The target is the Hpt protein from Tepidicaulis.

Target sequence: MAFVKGFGMKDMSIASEAEALAGLNGFSGEAGRPVDLVHLSRYTMGDRNLESELLGLFRQQARVYVSRMRDAESDQDWHRAAHSLKGSAKAVGAWAVASVCEEAESLGAGAQDARLKAIGEIEAQLDTATAYIDLLLAS

Starting nanobody, numbered sequentially along its chain: QVQLVETGGGLVQPGGSLRLSCTASGFTSGNIFMTWYRQAPGKQRELVAVILRSNGRTNYTDSVRGRFTISRDNTKNMVYLQMNSLKPEDTAVYYCNVAGSSSWGQGTQVTVSS

The predicted pose of the binder on its target:
């Protein structure tokens, strides 16, 4: 059996729906899921509405933090924005986003080329996670 | 760097009440929600309650639903856990956490015993 057995079709959890949608959209098998919904469900205790709300908040906050990184005028502003995005990503289980944010948060003003590269890597991981979240919230 | 200080624990009789407080200080950022956990002797730490920072929505593990209330005060950067109708099985060290943080406070001991 190639899919998770035992779930009712109209009562599938967000994690089970995400696995099905990821297979249809090519997320499965290569990089794993962009958001660890098993991790998130531990905090939401199976409340599907709360899971949807947390994922939506993450999507909204991520846009703000990336904008603050782009506009950062001090090392402190850069660090705070990267640290904030890392924390938000960890909260919802977007581990790849958290990893690239961790790499980015210690970059100083003297490393502007590295900062630009880090923003690009963060945006790539966010695009992947956001596409996944959009699929989840559309279902 | 987040620093968490839990207070308000103590010894109470079954049926009693306690109010736990959590002060989050230092570099607090990026959190979407705050939590209370507990760890009873010989058991793994378990999530007790969650509150969203943006709108204050809450959820609870089934064993405390209707007895415990999580709340927050964003102006003081504090989170609370009001614990009513306490039972011996609520005996544990209680910890707060900012979601996404790997830092933990020392916790506060709650003991429910006759």
């Amino acid at each position: 059996m190639a899919f998770v057995k035992g779930f009712g079709m109209k009562d599938m959890s967000i994690a089970s729906e995400a696995e099905a949608l990821a297979g249809l959209n090519g997320f499965s098998g290569e990089a794993g899921r962009p958001v660890d919904l098993v991790h998130l469900s531990r905090y939401t205790m199976g409340d599907r509405n709360l899971e949807s709300e947390l994922l939506g908040l993450f999507r909204q906050q991520a846009r703000v933090y990336v904008s603050r990184m782009r506009d950062a005028e001090s090392d402190q502003d850069w660090h705070r924005a990267a640290h904030s995005l890392k924390g938000s990503a960890k909260a919802v289980g977007a581990w790849a986003v958290a990893s690239v944010c961790e790499e980015a948060e210690s970059l100083g003003a003297g490393a502007q080329d590295a900062r630009l590269k880090a923003i690009g890597e963060i945006e790539a991981q966010l695009d992947t996670a956001t596409a996944y979240i959009d699929l989840l919230l559309a279902s | 760097q987040v620093q968490l200080v839990e207070t308000g624990g103590g010894l109470v009789q079954p049926g009693g009440s306690l109010r736990l407080s959590c002060t989050a200080s230092g570099f607090t950022s990026g959190n979407i929600f705050m939590t209370w956990y507990r760890q009873a002797p010989g058991k793994q730490r378990e999530l007790v309650a969650v509150i969203l920072r943006s709108n204050g929505r809450t959820n609870y593990t089934d064993s405390v639903r209707g007895r415990f209330t999580i709340s927050r005060d964003n102006t003081k950067n504090m989170v609370y856990l009001q614990m009513n109708s306490l039972k011996p099985e609520d005996t544990a060290v209680y910890y707060c956490n900012v979601a996404g943080s790997s830092s933990w406070g020392q916790g506060t001991q709650v003991t429910v015993s006759s």

All structures and binding outcomes here come from computation, not measurement.

With F33W/A99W, predicted binding comes out far weaker than for the template, the best design so far, which here is the starting nanobody. In the template, F33 in CDR1 rests against the target's Y43, L54 and A91, and A99 in CDR3 also meets A91. The variant cannot be placed reliably on the target. Two tryptophans may crowd this surface, though their effects cannot be separated. Neither is kept.

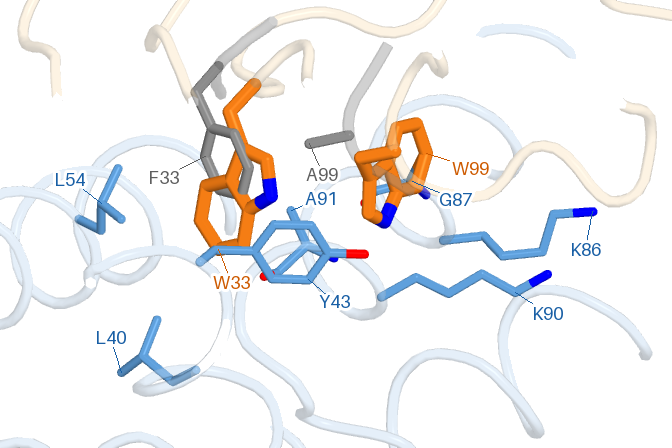
F33W/A99W near target Y43, L54 and A91, with old side chains in gray, new ones in orange and target residues in blue. The close-ups each come from a single predicted structure, whose polar contacts are dashed; a bond that most other predictions lack is treated as absent in the text.

Variant G30S is predicted to roughly preserve affinity. The backbone of G30 in CDR1 hydrogen-bonds to target S88, whereas serine makes no consistent contact. Losing that bond seems to cost little here, but nothing is gained, so glycine stays.

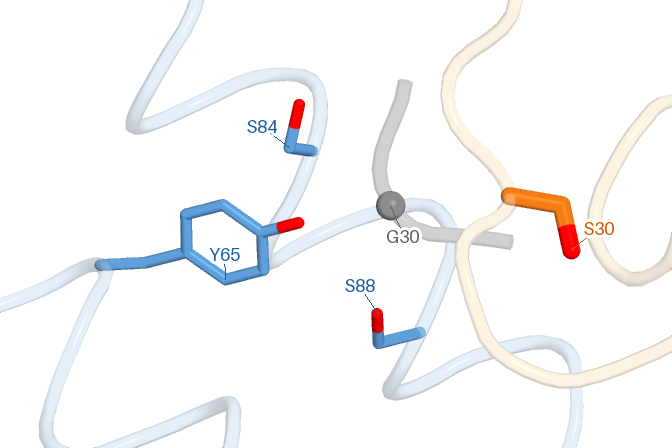
G30S beside target Y65, S84 and S88.

Predicted affinity improves after I32L/V50I. In CDR1, I32 lies against target L57, F58 and S88, while L32 keeps S88 and meets L54 and Q61 instead. In CDR2, V50 only grazes target Y43 and L50, but the longer I50 packs against Y43. Binder N59 also gains contact with target M45. Either change could improve the fit to this largely hydrophobic surface, and both enter the template.

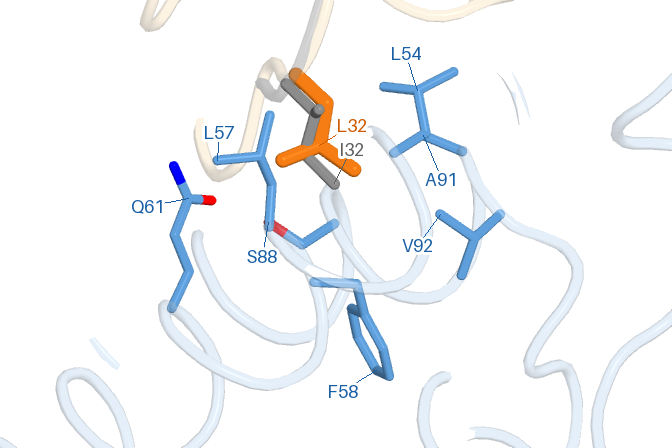
I32L among target L54, L57, F58, Q61 and S88.

For L32G/N55I, modelled binding goes down sharply. Glycine removes the side chain that met target L54, Q61 and S88, and isoleucine cannot make the hydrogen bond from N55 in CDR2 to target E53. No dependable binding arrangement emerges. Either loss could be responsible, and the template stays as it is.

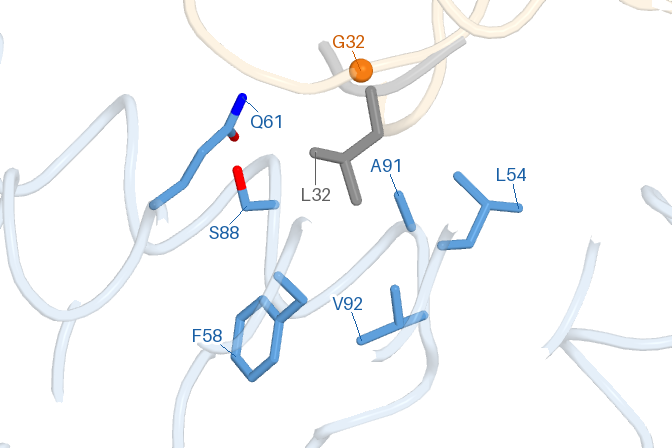
L32G, laid onto the earlier design's pose, near target L54, F58, Q61 and S88.

If N31I/S102D is engineered into the binder, the target is expected to find it a much tighter partner. Position 31 in CDR1 has no stable target contact with either residue. S102 in CDR3 has none either, but D102 forms a salt bridge with target K90. This new charge pair is a plausible source of the gain, although an indirect effect of I31 cannot be excluded. Both are carried forward.

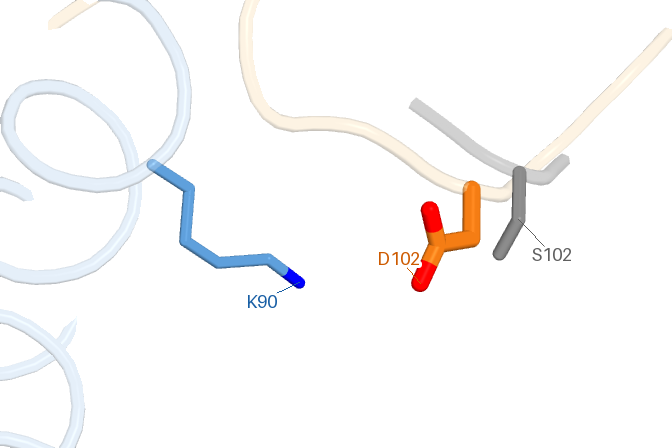
S102D beside target K90.

With G100L, computed binding comes out weaker than for the template. G100 in CDR3 brushes target G87, K90 and A91, while leucine only skims K90. The added bulk finds no useful packing and may disturb a loop shape that glycine permits. G100 is retained.

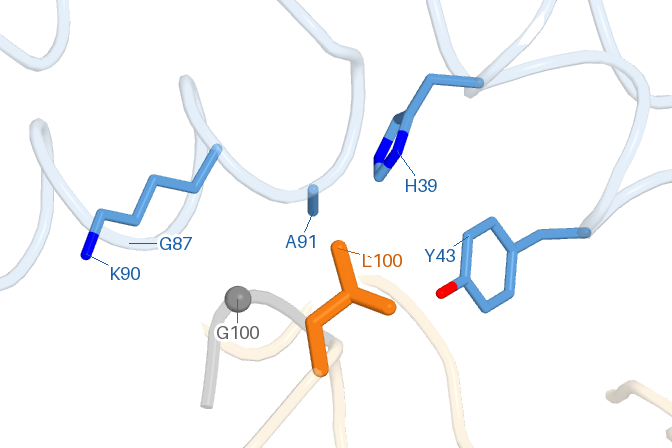
G100L near target G87, K90 and A91.

Variant S54E is predicted to enhance affinity. This CDR2 position lies against target L57 both before and after the change. Elsewhere, binder L52 loses contact with target E53, and the bridge from binder D102 to target K90 disappears. These contacts do not explain the gain, but they show that a design can advance without that bridge. E54 joins the template.

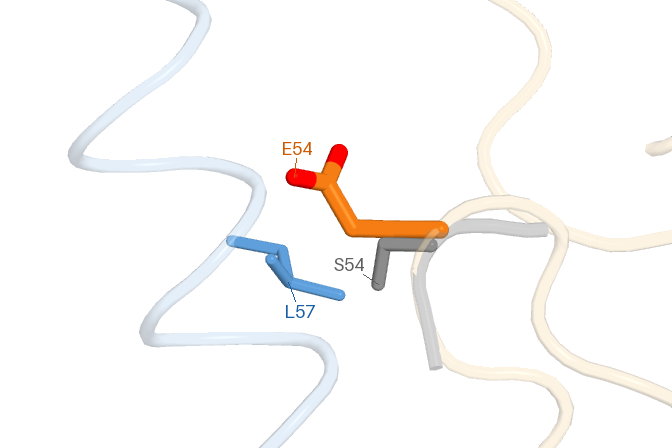
S54E beside target L57.

Predicted affinity improves after A99G. Alanine packs against target A91, whereas glycine only lightly touches G87 and A91. Meanwhile, binder L32 picks up target L57, and the D102 bridge to K90 returns. Removing a methyl group may let CDR3 settle more comfortably against the helix, helping contacts beyond the changed residue. G99 is adopted.

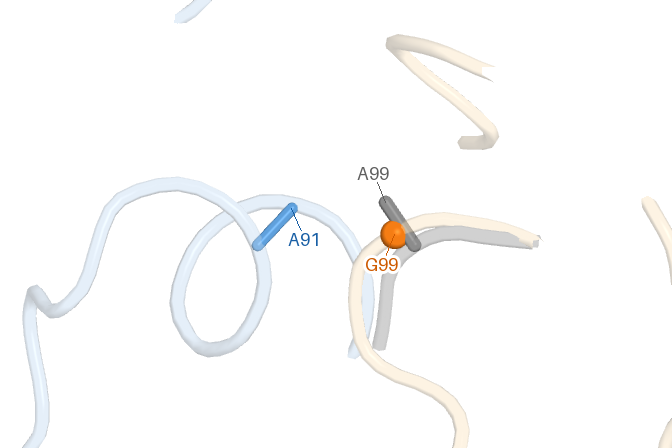
A99G beside target A91.

For F27Y, modelled binding stays about where it was. F27 in CDR1 lies against target H79, R80 and H83, and tyrosine keeps the contacts with R80 and H83. Either aromatic ring appears to suit these side chains, with no evident benefit from the hydroxyl. The template keeps F27.

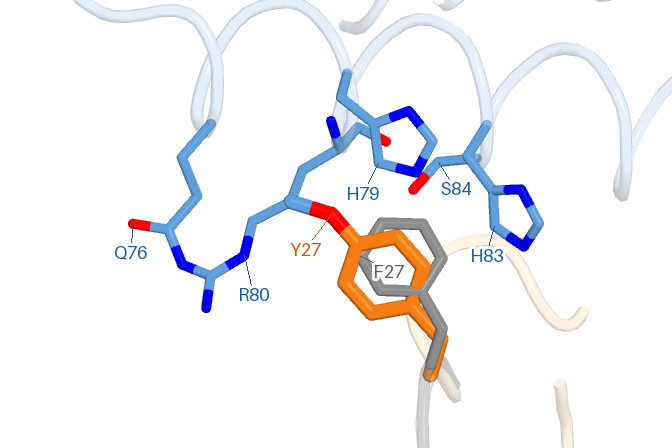
F27Y against target H79, R80 and H83.

If G30D is introduced, the target is expected to find the binder a much looser partner. In the current template, the G30 backbone hydrogen-bonds to target Y65 and S88. Aspartate instead bonds to Q61 through its backbone, hydrogen-bonds to Y65 and S84, and packs against Y65. Binder L32 also gains L54 and Q61.

However, binder F27 loses target H83, binder S29 loses its hydrogen bond to S84, and the D102 bridge to K90 breaks. Since serine was tolerated earlier, aspartate's charge or greater size may be what unsettles the loop. New local bonds can cost contacts elsewhere, and the change is dropped.

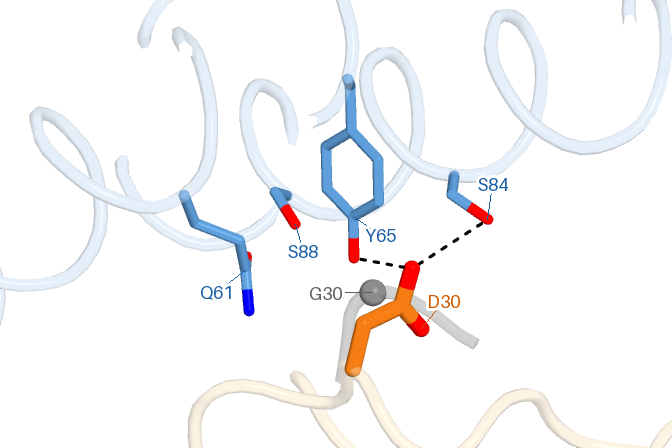
G30D among target Q61, Y65, S84 and S88.

With S29D/L32F, predicted binding comes out far weaker than for the template. In CDR1, position 29 trades its hydrogen bond to target S84 for a salt bridge with R80. F32 keeps leucine's contacts with target L57, F58 and S88 and adds Q61, while binder L52 regains E53. The contacts offer no clear explanation. The ring may fit poorly or the S84 bond may matter, and neither change is kept.

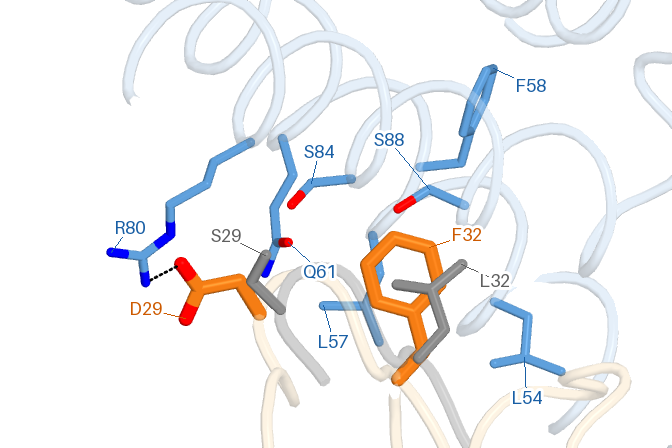
S29D/L32F near target L57, F58, Q61, R80, S84 and S88.

Variant F33W is predicted to lower affinity greatly. Tryptophan keeps phenylalanine's contacts with target Y43, L54 and A91 and also reaches L40, but the D102 bridge to K90 is lost. The larger ring may shift how the binder sits. This suggests that W33 could have contributed to the earlier F33W/A99W result, though the template has since changed. F33 stays.

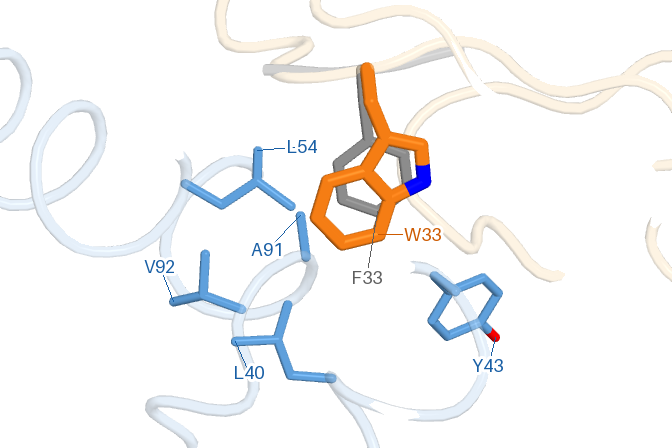
F33W among target L40, Y43, L54 and A91.

Predicted affinity is greatly reduced after E54W. Tryptophan lies against target L57, as serine and glutamate did, and binder L32 gains Q61. Nothing in these contacts accounts for the drop. The position may simply suit a polar side chain better than a bulky aromatic one, and E54 is retained.

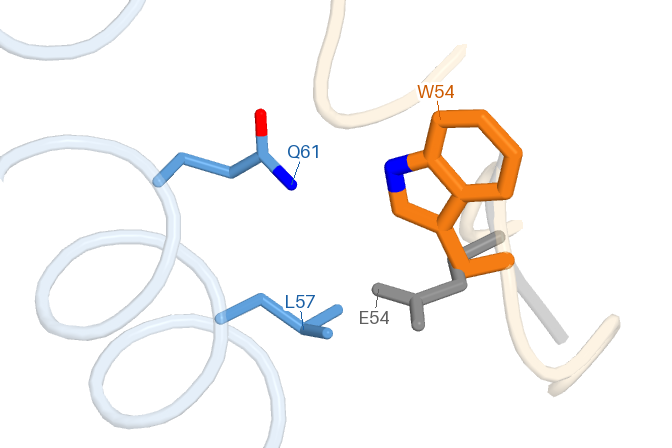
E54W near target L57 and Q61.

For L32K, modelled binding goes down steeply. Leucine sits against target L57, F58 and S88, whereas the lysine variant has no reliable placement. Burying a charge against these mostly nonpolar neighbors is probably costly. L32 remains.

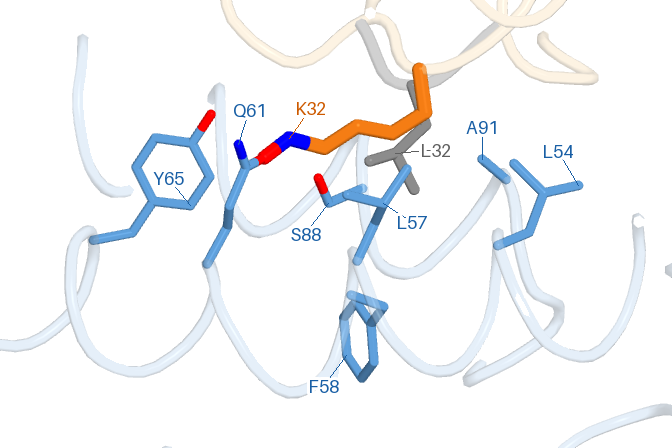
L32K near target L57, F58 and S88.

If F27Y/F33Y is built into the binder, the target is expected to find it a looser partner. Both tyrosines preserve the phenylalanines' packing, and Y33 adds a hydrogen bond to the backbone of target A91. Because F27Y alone was about neutral on this template, F33Y is the likelier cause. The new bond may not repay the cost of burying a hydroxyl. Neither change is adopted.

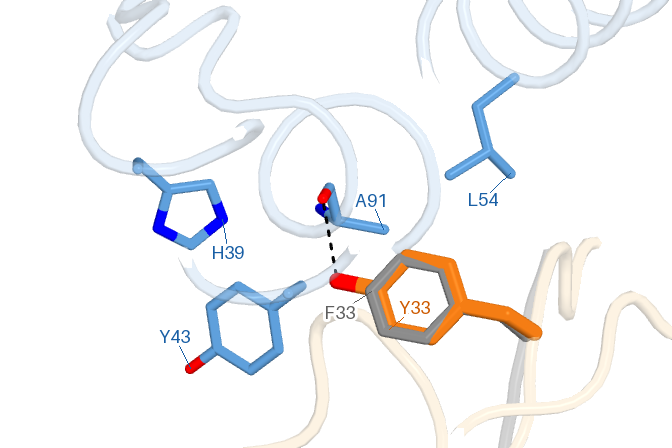
F33Y among target Y43, L54 and A91.

The best design overall carries N31I/I32L/V50I/S54E/A99G/S102D. It has a confidently modelled interface and is predicted to bind far better than the starting nanobody.

Final sequence: QVQLVETGGGLVQPGGSLRLSCTASGFTSGILFMTWYRQAPGKQRELVAIILRENGRTNYTDSVRGRFTISRDNTKNMVYLQMNSLKPEDTAVYYCNVGGSDSWGQGTQVTVSS

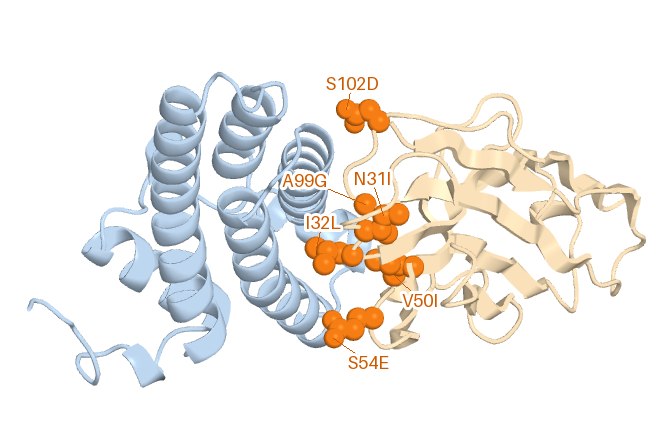
The final complex, with the target in pale blue, the binder in pale orange and side chains that differ from the start as orange spheres.

Against this target, the predictions favor a closely fitted hydrophobic core. Binder L32 covers target L57, F58 and S88, and F33 covers Y43, L54 and A91. Binder L47 and I50 also meet Y43, while L52 meets target L50 and L54. A medium aliphatic residue at 32 and phenylalanine at 33 fare best, and either phenylalanine or tyrosine serves at 27 against target R80 and H83.

Around this core, the favored design places polar partners. Binder S29 bonds to target S84, the G30 backbone to Y65 and S88, N55 and R57 to E53, and N59 to the T44 backbone. Target K90 engages both the G100 backbone and the acidic D102. Glutamate is preferred at binder position 54, as is glycine at 99 and 100.

The predictions argue against aspartate at 30, lysine at 32, tryptophan or probably tyrosine at 33, tryptophan at 54 and leucine at 100. They favor side chains that fit the available space and preserve the surrounding interface over those that merely add contacts.